The target is 7,8-dihydroneopterin aldolase from an Armatimonadota bacterium.

Target sequence: MNTSIDCLQRIEGVVPIHTDRIIIKGMQFYGHHGCTPSERKLGQQIIVDVAMSLDLSRAGESDSLRHTVNYVSVYELVRESVTENQYRLIESLAARIADSILRNFKAVNSVDVEVRKVNPPVGGIVDWVAVQMTRKREDSI

Starting minibinder sequence: GLSPEERIRALLKANGIEIKEIKLYKDEEGQLNHVVLAERKEPKQEGLKWAVLAILFDEGDEMITMMADMPEADAKAKFAEFQ

Here is the predicted structure of the unmutated complex.
Amino acid sequence: MNTSIDCLQRIEGVVPIHTDRIIIKGMQFYGHHGCTPSERKLGQQIIVDVAMSLDLSRAGESDSLRHTVNYVSVYELVRESVTENQYRLIESLAARIADSILRNFKAVNSVDVEVRKVNPPVGGIVDWVAVQMTRKREDSI
Amino acid sequence: GLSPEERIRALLKANGIEIKEIKLYKDEEGQLNHVVLAERKEPKQEGLKWAVLAILFDEGDEMITMMADMPEADAKAKFAEFQ
Repeated sequence: MNTSIDCLQRIEGVVPIHTDRIIIKGMQFYGHHGCTPSERKLGQQIIVDVAMSLDLSRAGESDSLRHTVNYVSVYELVRESVTENQYRLIESLAARIADSILRNFKAVNSVDVEVRKVNPPVGGIVDWVAVQMTRKREDSI
Repeated sequence: GLSPEERIRALLKANGIEIKEIKLYKDEEGQLNHVVLAERKEPKQEGLKWAVLAILFDEGDEMITMMADMPEADAKAKFAEFQ
């Protein structure tokens, strides 16, 4: 018997889900994304939220930075993605952010990304449009 | 019917956006834009009371509005870039 929880494969369709998260909300940048030359020339405020799912129990007990994800590093990765690239679609920007986070921070099991484009080109005046995207590590449940 | 400029003025007035200056700009794809330097009566974010808009009309005569809020000095500089 390995352990009481992981040896009972008869409930193999039920896997414990870690709900611990690190959240960085309201990261504000100025980007030059869009489908038309005037939109890219004008630029717009881009607001990014990131929520990373991982197990924080070890960091919580050890009080050690090496047992968690450095959110300053995540912020810088997001900033670079938004400000040093140009995409036609904010869907593409969101996908790149999510994939980059999973690639660079292996402790992260899944990441939720919201990219908000302020004052989108929709034929009227609206506050923002947003895309929300989830990426899970391939070996997650 | 309303001219393009009349439609722009009506839209911005309805949304509490005061036009300071408006000009025409032909972008690198040949599309004619109305570029507007403006000020929001009620800014959405502190310090971002001014705006620059680029407005074009597509093949179906649909208005496409691109807008960026910014501080006054930045708005004036950005507006000047459209020439």

All structures, and every verdict on whether binding rises, falls or holds, are computed rather than measured.

Round 1. Binder loop residue Q45 grazes target Q28 and Q45, while M66 on binder strand 4 rests against target S38 and E39. Would you expect Q45I and M66F to destabilise the complex?

Result: Yes, it is likely destabilised. I45 only brushes target Q45, and F66 meets target T36, E39 and P121. The rigid ring may fit less comfortably, but neither mutation is tested alone. The parent sequence, meaning the best design so far, changes only when a round improves on it.

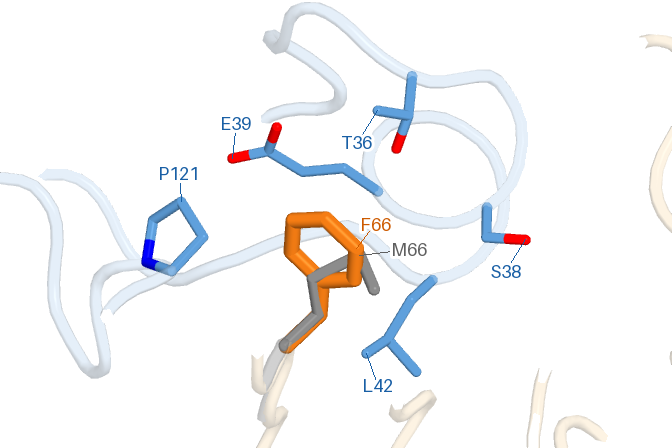
M66F, with the old side chain gray, the new one orange, and target T36, S38, E39, L42 and P121 blue. Here and below, any dashes link polar atoms that lie close in one sampled model; the text follows the consensus of the predictions, so the two can differ.

Round 2. Binder Y25 lies against target K41, and binder M67 (through its backbone) and D69 hydrogen-bond to target N119. Is binding gained or reduced with Y25N, M67N and D69L?

Result: Predicted binding is greatly reduced. No reliable binding geometry emerges, perhaps partly because leucine cannot supply aspartate's hydrogen bond.

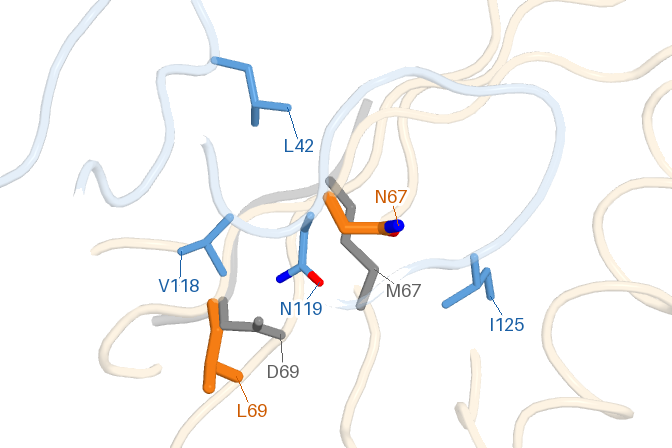
M67N and D69L near target L42, V118, N119 and I125.

Round 3. Binder A54, on strand 3, scarcely reaches target S38 and L42, binder D61 has no lasting contact, and M66 touches target S38 and E39. Could you say whether A54L, D61G and M66F favour binding?

Result: They are predicted to be roughly neutral. L54 settles against target S38 and L42, and F66 against target E39 and P121. Lost contacts with target G124 and P37 may offset this.

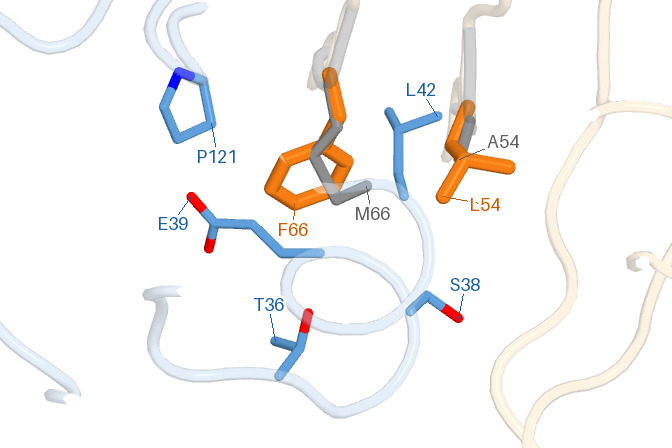
M66F and A54L beside target S38, E39, L42 and P121.

Round 4. On binder strand 4, I64 contacts target P121 and T65 skims the target's P120–G124 loop; binder A54 grazes target S38 and L42. Would you expect A54L, I64T and T65V to destabilise the complex?

Result: No, it is likely stabilised, and all three enter the parent sequence. L54 presses against target S38 and L42, while T64 still meets target P121. V65 touches target G124 and forms a backbone-to-backbone hydrogen bond with target V122. Valine's preference for strands may support this pairing, though the credit cannot be divided.

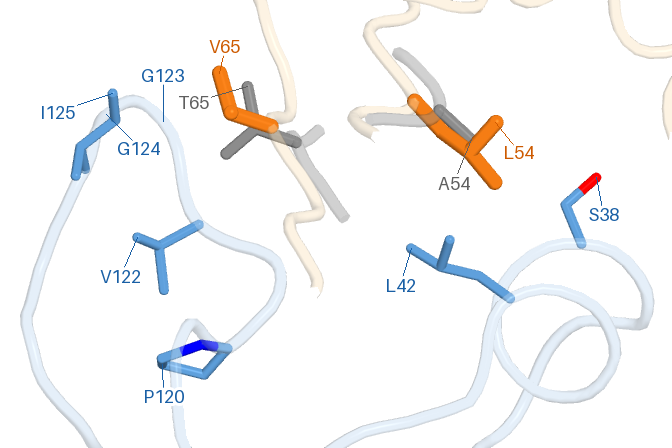
T65V and A54L with target S38, L42, V122 and G124.

Round 5. Binder loop residue E28 brushes target P37, and the backbone of E81, in binder helix 2, hydrogen-bonds to target K41. Is binding gained or reduced with E28K and E81V?

Result: Sharply reduced, the prediction says. K28 has no steady partner, while V81 keeps the bond and leans on target K41. The hydrogen bond between binder Q45 and target Q45 disappears. Removing negative charge near the target lysine may matter more than these modest contact changes.

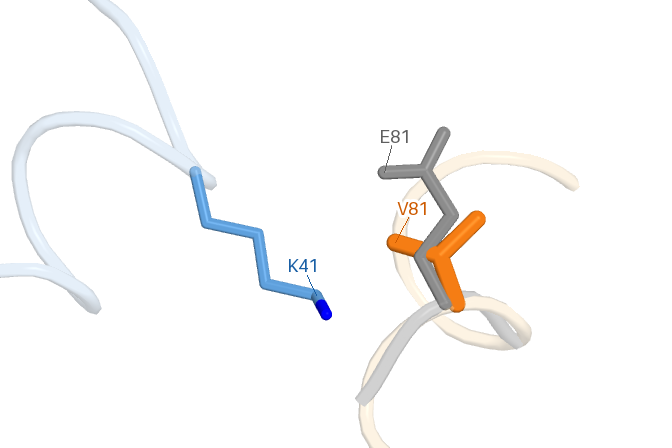
E81V beside target K41.

Round 6. Binder loop residue L48 grazes target Q45, and V52 on strand 3 rests on target L42. Are L48V and V52I favourable for binding?

Result: Neither favourable nor harmful, as modelled. V48 loses touch, while I52 still meets target L42, suggesting room for a slightly larger hydrophobic side chain.

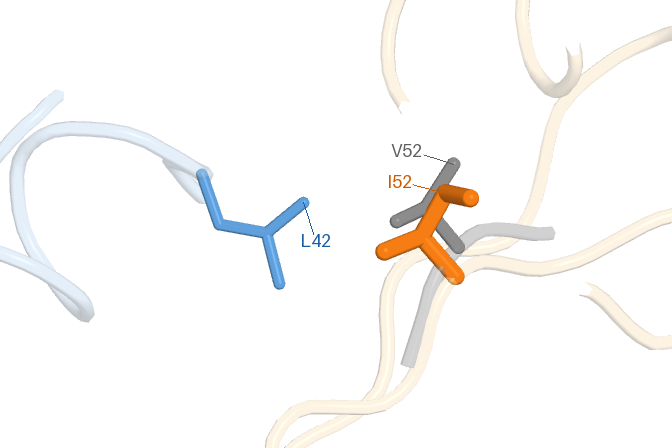
V52I beside target L42.

Round 7. Binder L12, in helix 1, skims target I125; V52 touches target L42, and E81's backbone bonds to target K41. Would you expect L12I, V52I and E81F to destabilise the complex?

Result: Yes, likely severely. The binder cannot be placed with confidence. Since V52I was tolerated before, suspicion falls on L12I or on exchanging E81's charge for a bulky ring.

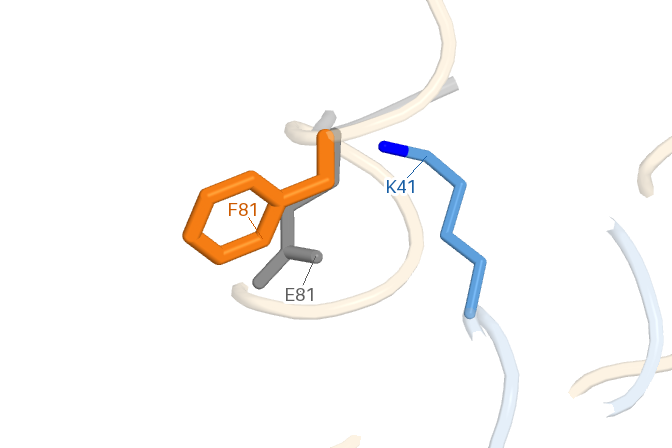
E81F near target K41, overlaid on the earlier design's pose.

Round 8. Binder D27 hydrogen-bonds to target S38, E29 rests on target P37, and L12 brushes target I125. Is binding gained or reduced with L12F, D27A and E29V?

Result: Computed binding is much reduced, with no dependable arrangement to inspect. Alanine's inability to bond with the serine hydroxyl is one possible cause.

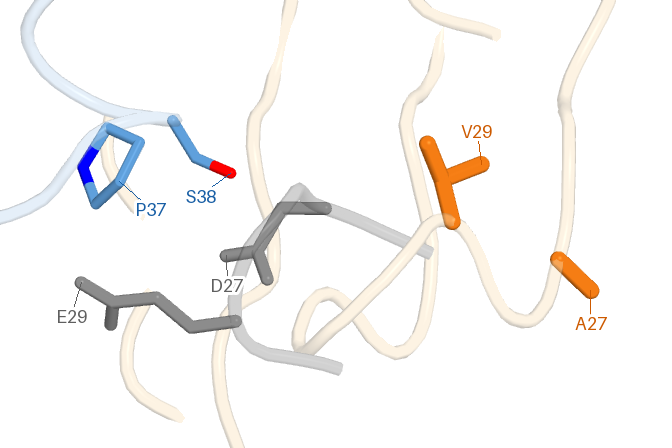
E29V and D27A near target P37 and S38, overlaid on the earlier design's pose.

Round 9. Binder M66 sits against target E39 and P121, and D69 bonds to target N119. Could you say whether M66R and D69L favour binding?

Result: No, they are predicted to be highly unfavourable, leaving the binder's position uncertain. Both rounds containing D69L end this way, which implicates the lost aspartate without isolating it.

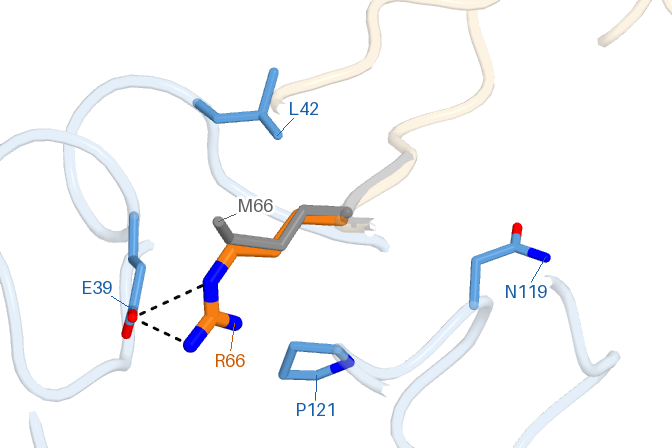
M66R near target E39, L42, N119 and P121.

Round 10. In the binder's loops, E28 grazes target P37, K44 forms a salt bridge with target D127, and F82 covers target K41 and L42. Would you expect E28D, K44Y and F82Y to destabilise the complex?

Result: Yes, stability likely falls. D28 makes no lasting contact, Y44 meets target I47 and V118, and Y82 retains only target K41. The new packing may not repay losing the salt bridge and binder D27's hydrogen bond.

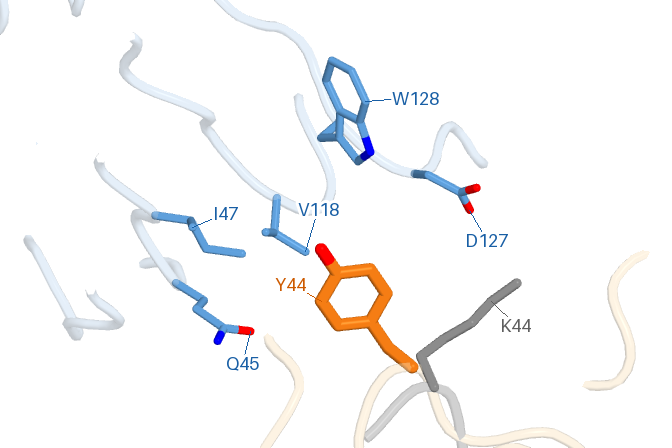
K44Y with target I47, V118 and D127.

Round 11. Binder V65 pairs with target V122's backbone and touches target G124, while E81's backbone bonds to target K41. Is binding gained or reduced with V65M and E81Q?

Result: Reduced, by prediction. Both backbone bonds survive, and M65 shifts onto target I125. A long side chain may suit this strand less well, or the missing charge may matter.

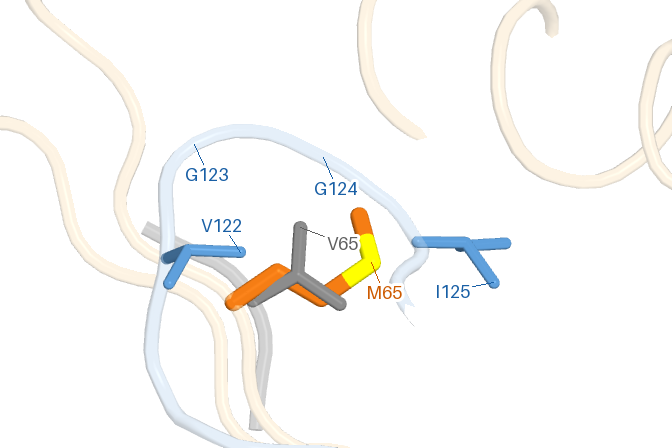
V65M alongside target V122, G123, G124 and I125.

Round 12. Binder N15, in helix 1, touches target I125; L54 meets target S38 and L42, and F82 covers target K41 and L42. Are N15Q, L54V and F82Y favourable changes?

Result: About neutral for predicted binding. Q15 keeps target I125, V54 keeps target L42, and Y82 keeps target K41. These conservative mutations apparently preserve enough packing.

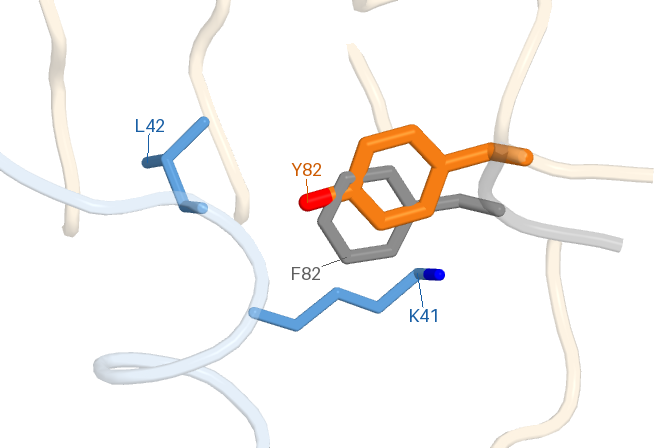
F82Y beside target K41 and L42.

Round 13. Binder L12 skims target I125, D27 bonds to target S38, and E29 lies on target P37. Would you expect L12F, D27H and E29W to destabilise the complex?

Result: Yes, probably greatly, and no trustworthy placement is found. As in round 8, L12F accompanies the removal of two acidic side chains, so either crowding or lost polar interactions could be responsible.

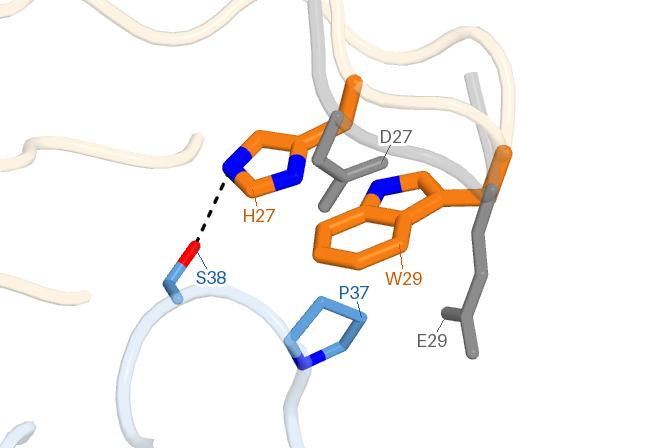
D27H and E29W near target P37 and S38.

Round 14. Binder D27 hydrogen-bonds to target S38, and K44 pairs its charge with target D127. Is binding gained or reduced with D27N and K44P?

Result: Modelled binding is reduced. N27 merely brushes target S38, P44 has no steady partner, and binder E29 leaves target P37. Losing two polar links plausibly explains the decline.

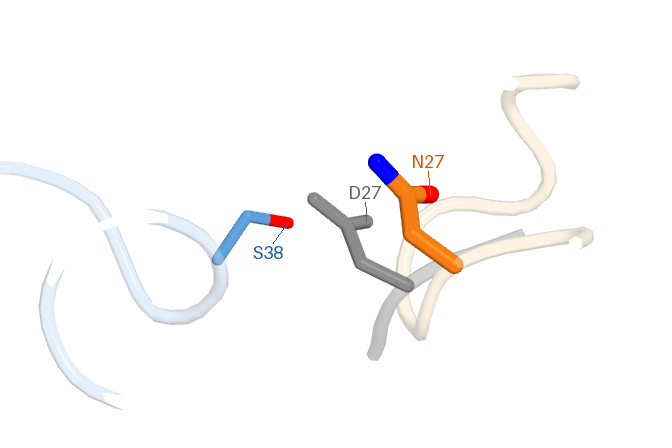
D27N beside target S38.

Round 15. Binder M66 contacts target E39 and P121. In helix 2, K78 bonds to target K41's backbone and touches target L42, while E81's backbone bonds to target K41. Could you say whether M66Q, K78D and E81D favour binding?

Result: No, they are likely unfavourable. Q66 adds contacts, including a bond to target G43's backbone, and D81 forms a salt bridge with target K41. However, D78 loses contact, suggesting that lysine's reach and hydrogen bond may outweigh those gains.

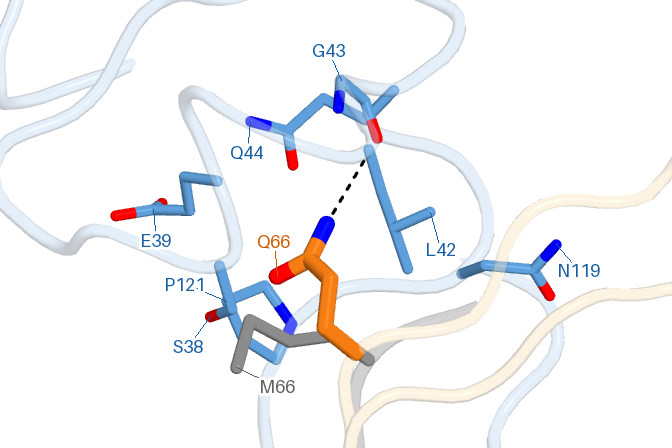
M66Q among target S38, E39, L42, G43 and P121.

Round 16. Binder R40 grazes target N119, A68 on strand 4 nestles against target L42, and E81's backbone bonds to target K41. Would you expect R40Q, A68Y and E81Q to destabilise the complex?

Result: Yes, a large loss of stability is predicted, without a reliable bound structure. Tyrosine may be too big for alanine's space, although the other mutations could contribute.

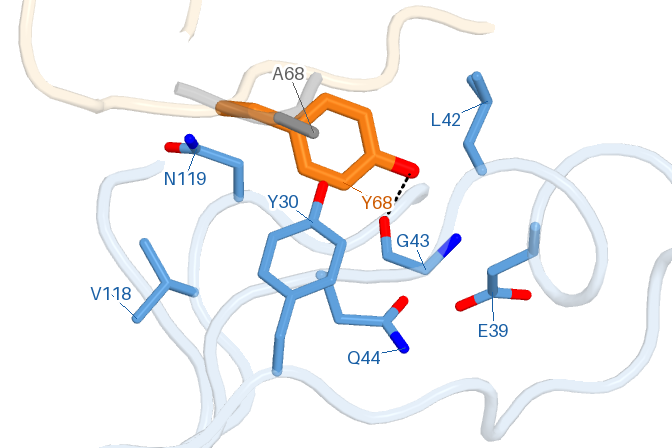
A68Y amid target Y30, L42, Q44 and N119.

Round 17. Binder N15 touches target I125, E29 rests on target P37, and M70 on strand 4 just reaches target Y30. Is binding gained or reduced with N15D, E29F and M70L?

Result: Neither; predicted binding is essentially unchanged. D15 keeps its contact, and L70 sits against target Y30. That gain may balance F29's disengagement and the loss of binder D27's hydrogen bond.

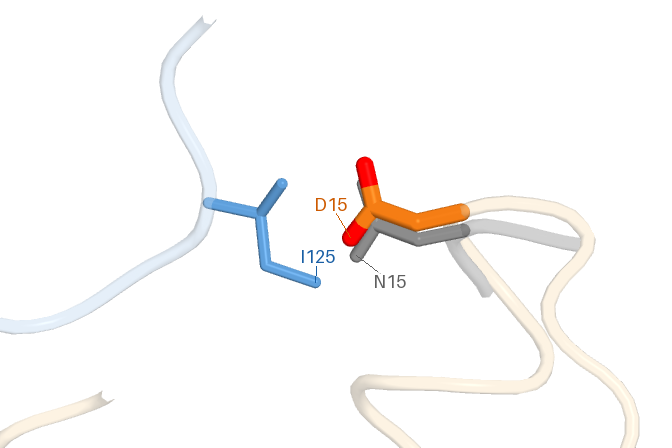
N15D beside target I125.

Round 18. Binder P4, in helix 1, has no lasting target contact, while binder Q45 hydrogen-bonds to target Q28 and Q45 in the parent sequence. Are P4K and Q45I favourable for binding?

Result: Yes, they are predicted to help, and both are kept. K4 stays off the interface, I45 lies against target Q45 and V118, and binder K44 gains a bond to target N119. Hydrophobic packing may seat this loop better. Q45I also appeared in round 1's loss, so its companion mutation or the surrounding sequence probably matters.

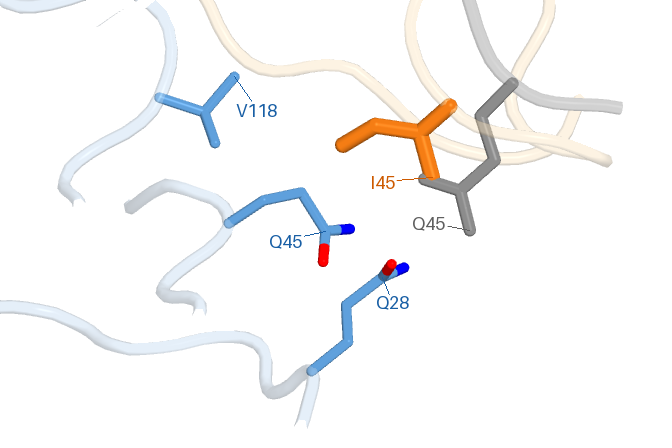
Binder Q45I with target Q28, Q45 and V118.

Round 19. Binder N33, on strand 2, brushes target S38, while K13 and K76 in the binder's helices have no steady target contact. Would you expect K13A, N33H and K76R to destabilise the complex?

Result: No, it is likely stabilised, and all three are kept. H33 both hydrogen-bonds to target S38 and rests against it; A13 and R76 remain off the interface. Histidine's polar ring is the most direct explanation, though it is not tested alone.

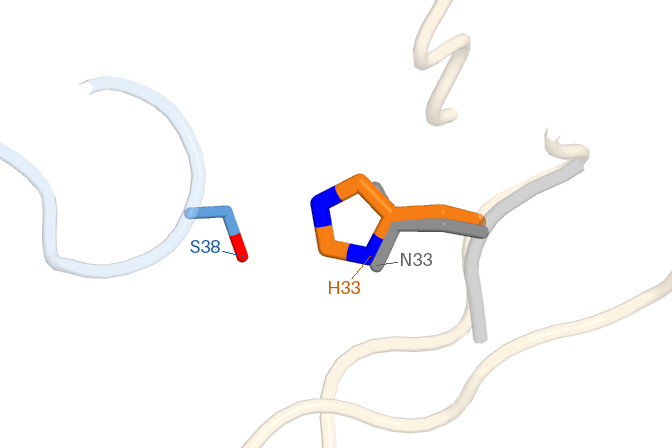
N33H beside target S38.

The best design carries P4K, K13A, N33H, Q45I, A54L, I64T, T65V and K76R. It is predicted to bind far better than the start, with a confidently modelled interface.

Final sequence: GLSKEERIRALLAANGIEIKEIKLYKDEEGQLHHVVLAERKEPKIEGLKWAVLLILFDEGDEMTVMMADMPEADARAKFAEFQ

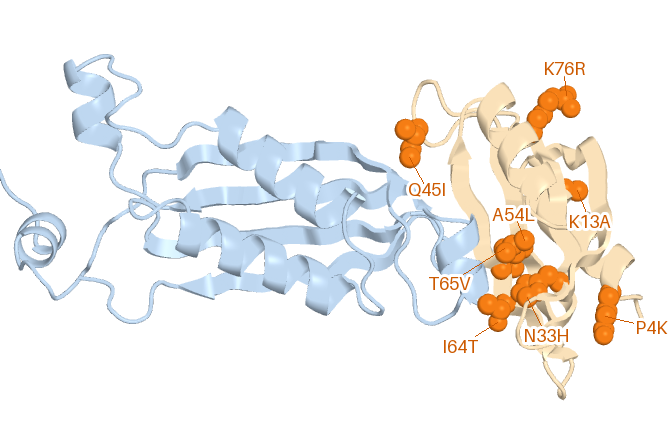
The final complex, with the target pale blue, the binder pale orange and side chains that differ from the start as orange spheres.

The predictions favour a binder strand running along the target's N119–G124 loop, with compact V65 pairing its backbone with target V122, and M67's backbone and D69 bonding to target N119. They also favour hydrophobic cover for target L42, supplied by binder V52, L54, A68 and F82, with conservative changes tolerated at 52, 54 and 82. Binder I45 adds nonpolar contact with target V118, and binder L11 and N15 cover target I125.

Around this packing, the preferred side chains are polar: binder D27 and H33 for target S38, K44 for target D127, and K78 for target K41's backbone. The predictions argue against bulk at binder position 68, leucine at 69, and replacing binder L12, D27, K44, K78 or E81, although each warning comes from mutations made in combination.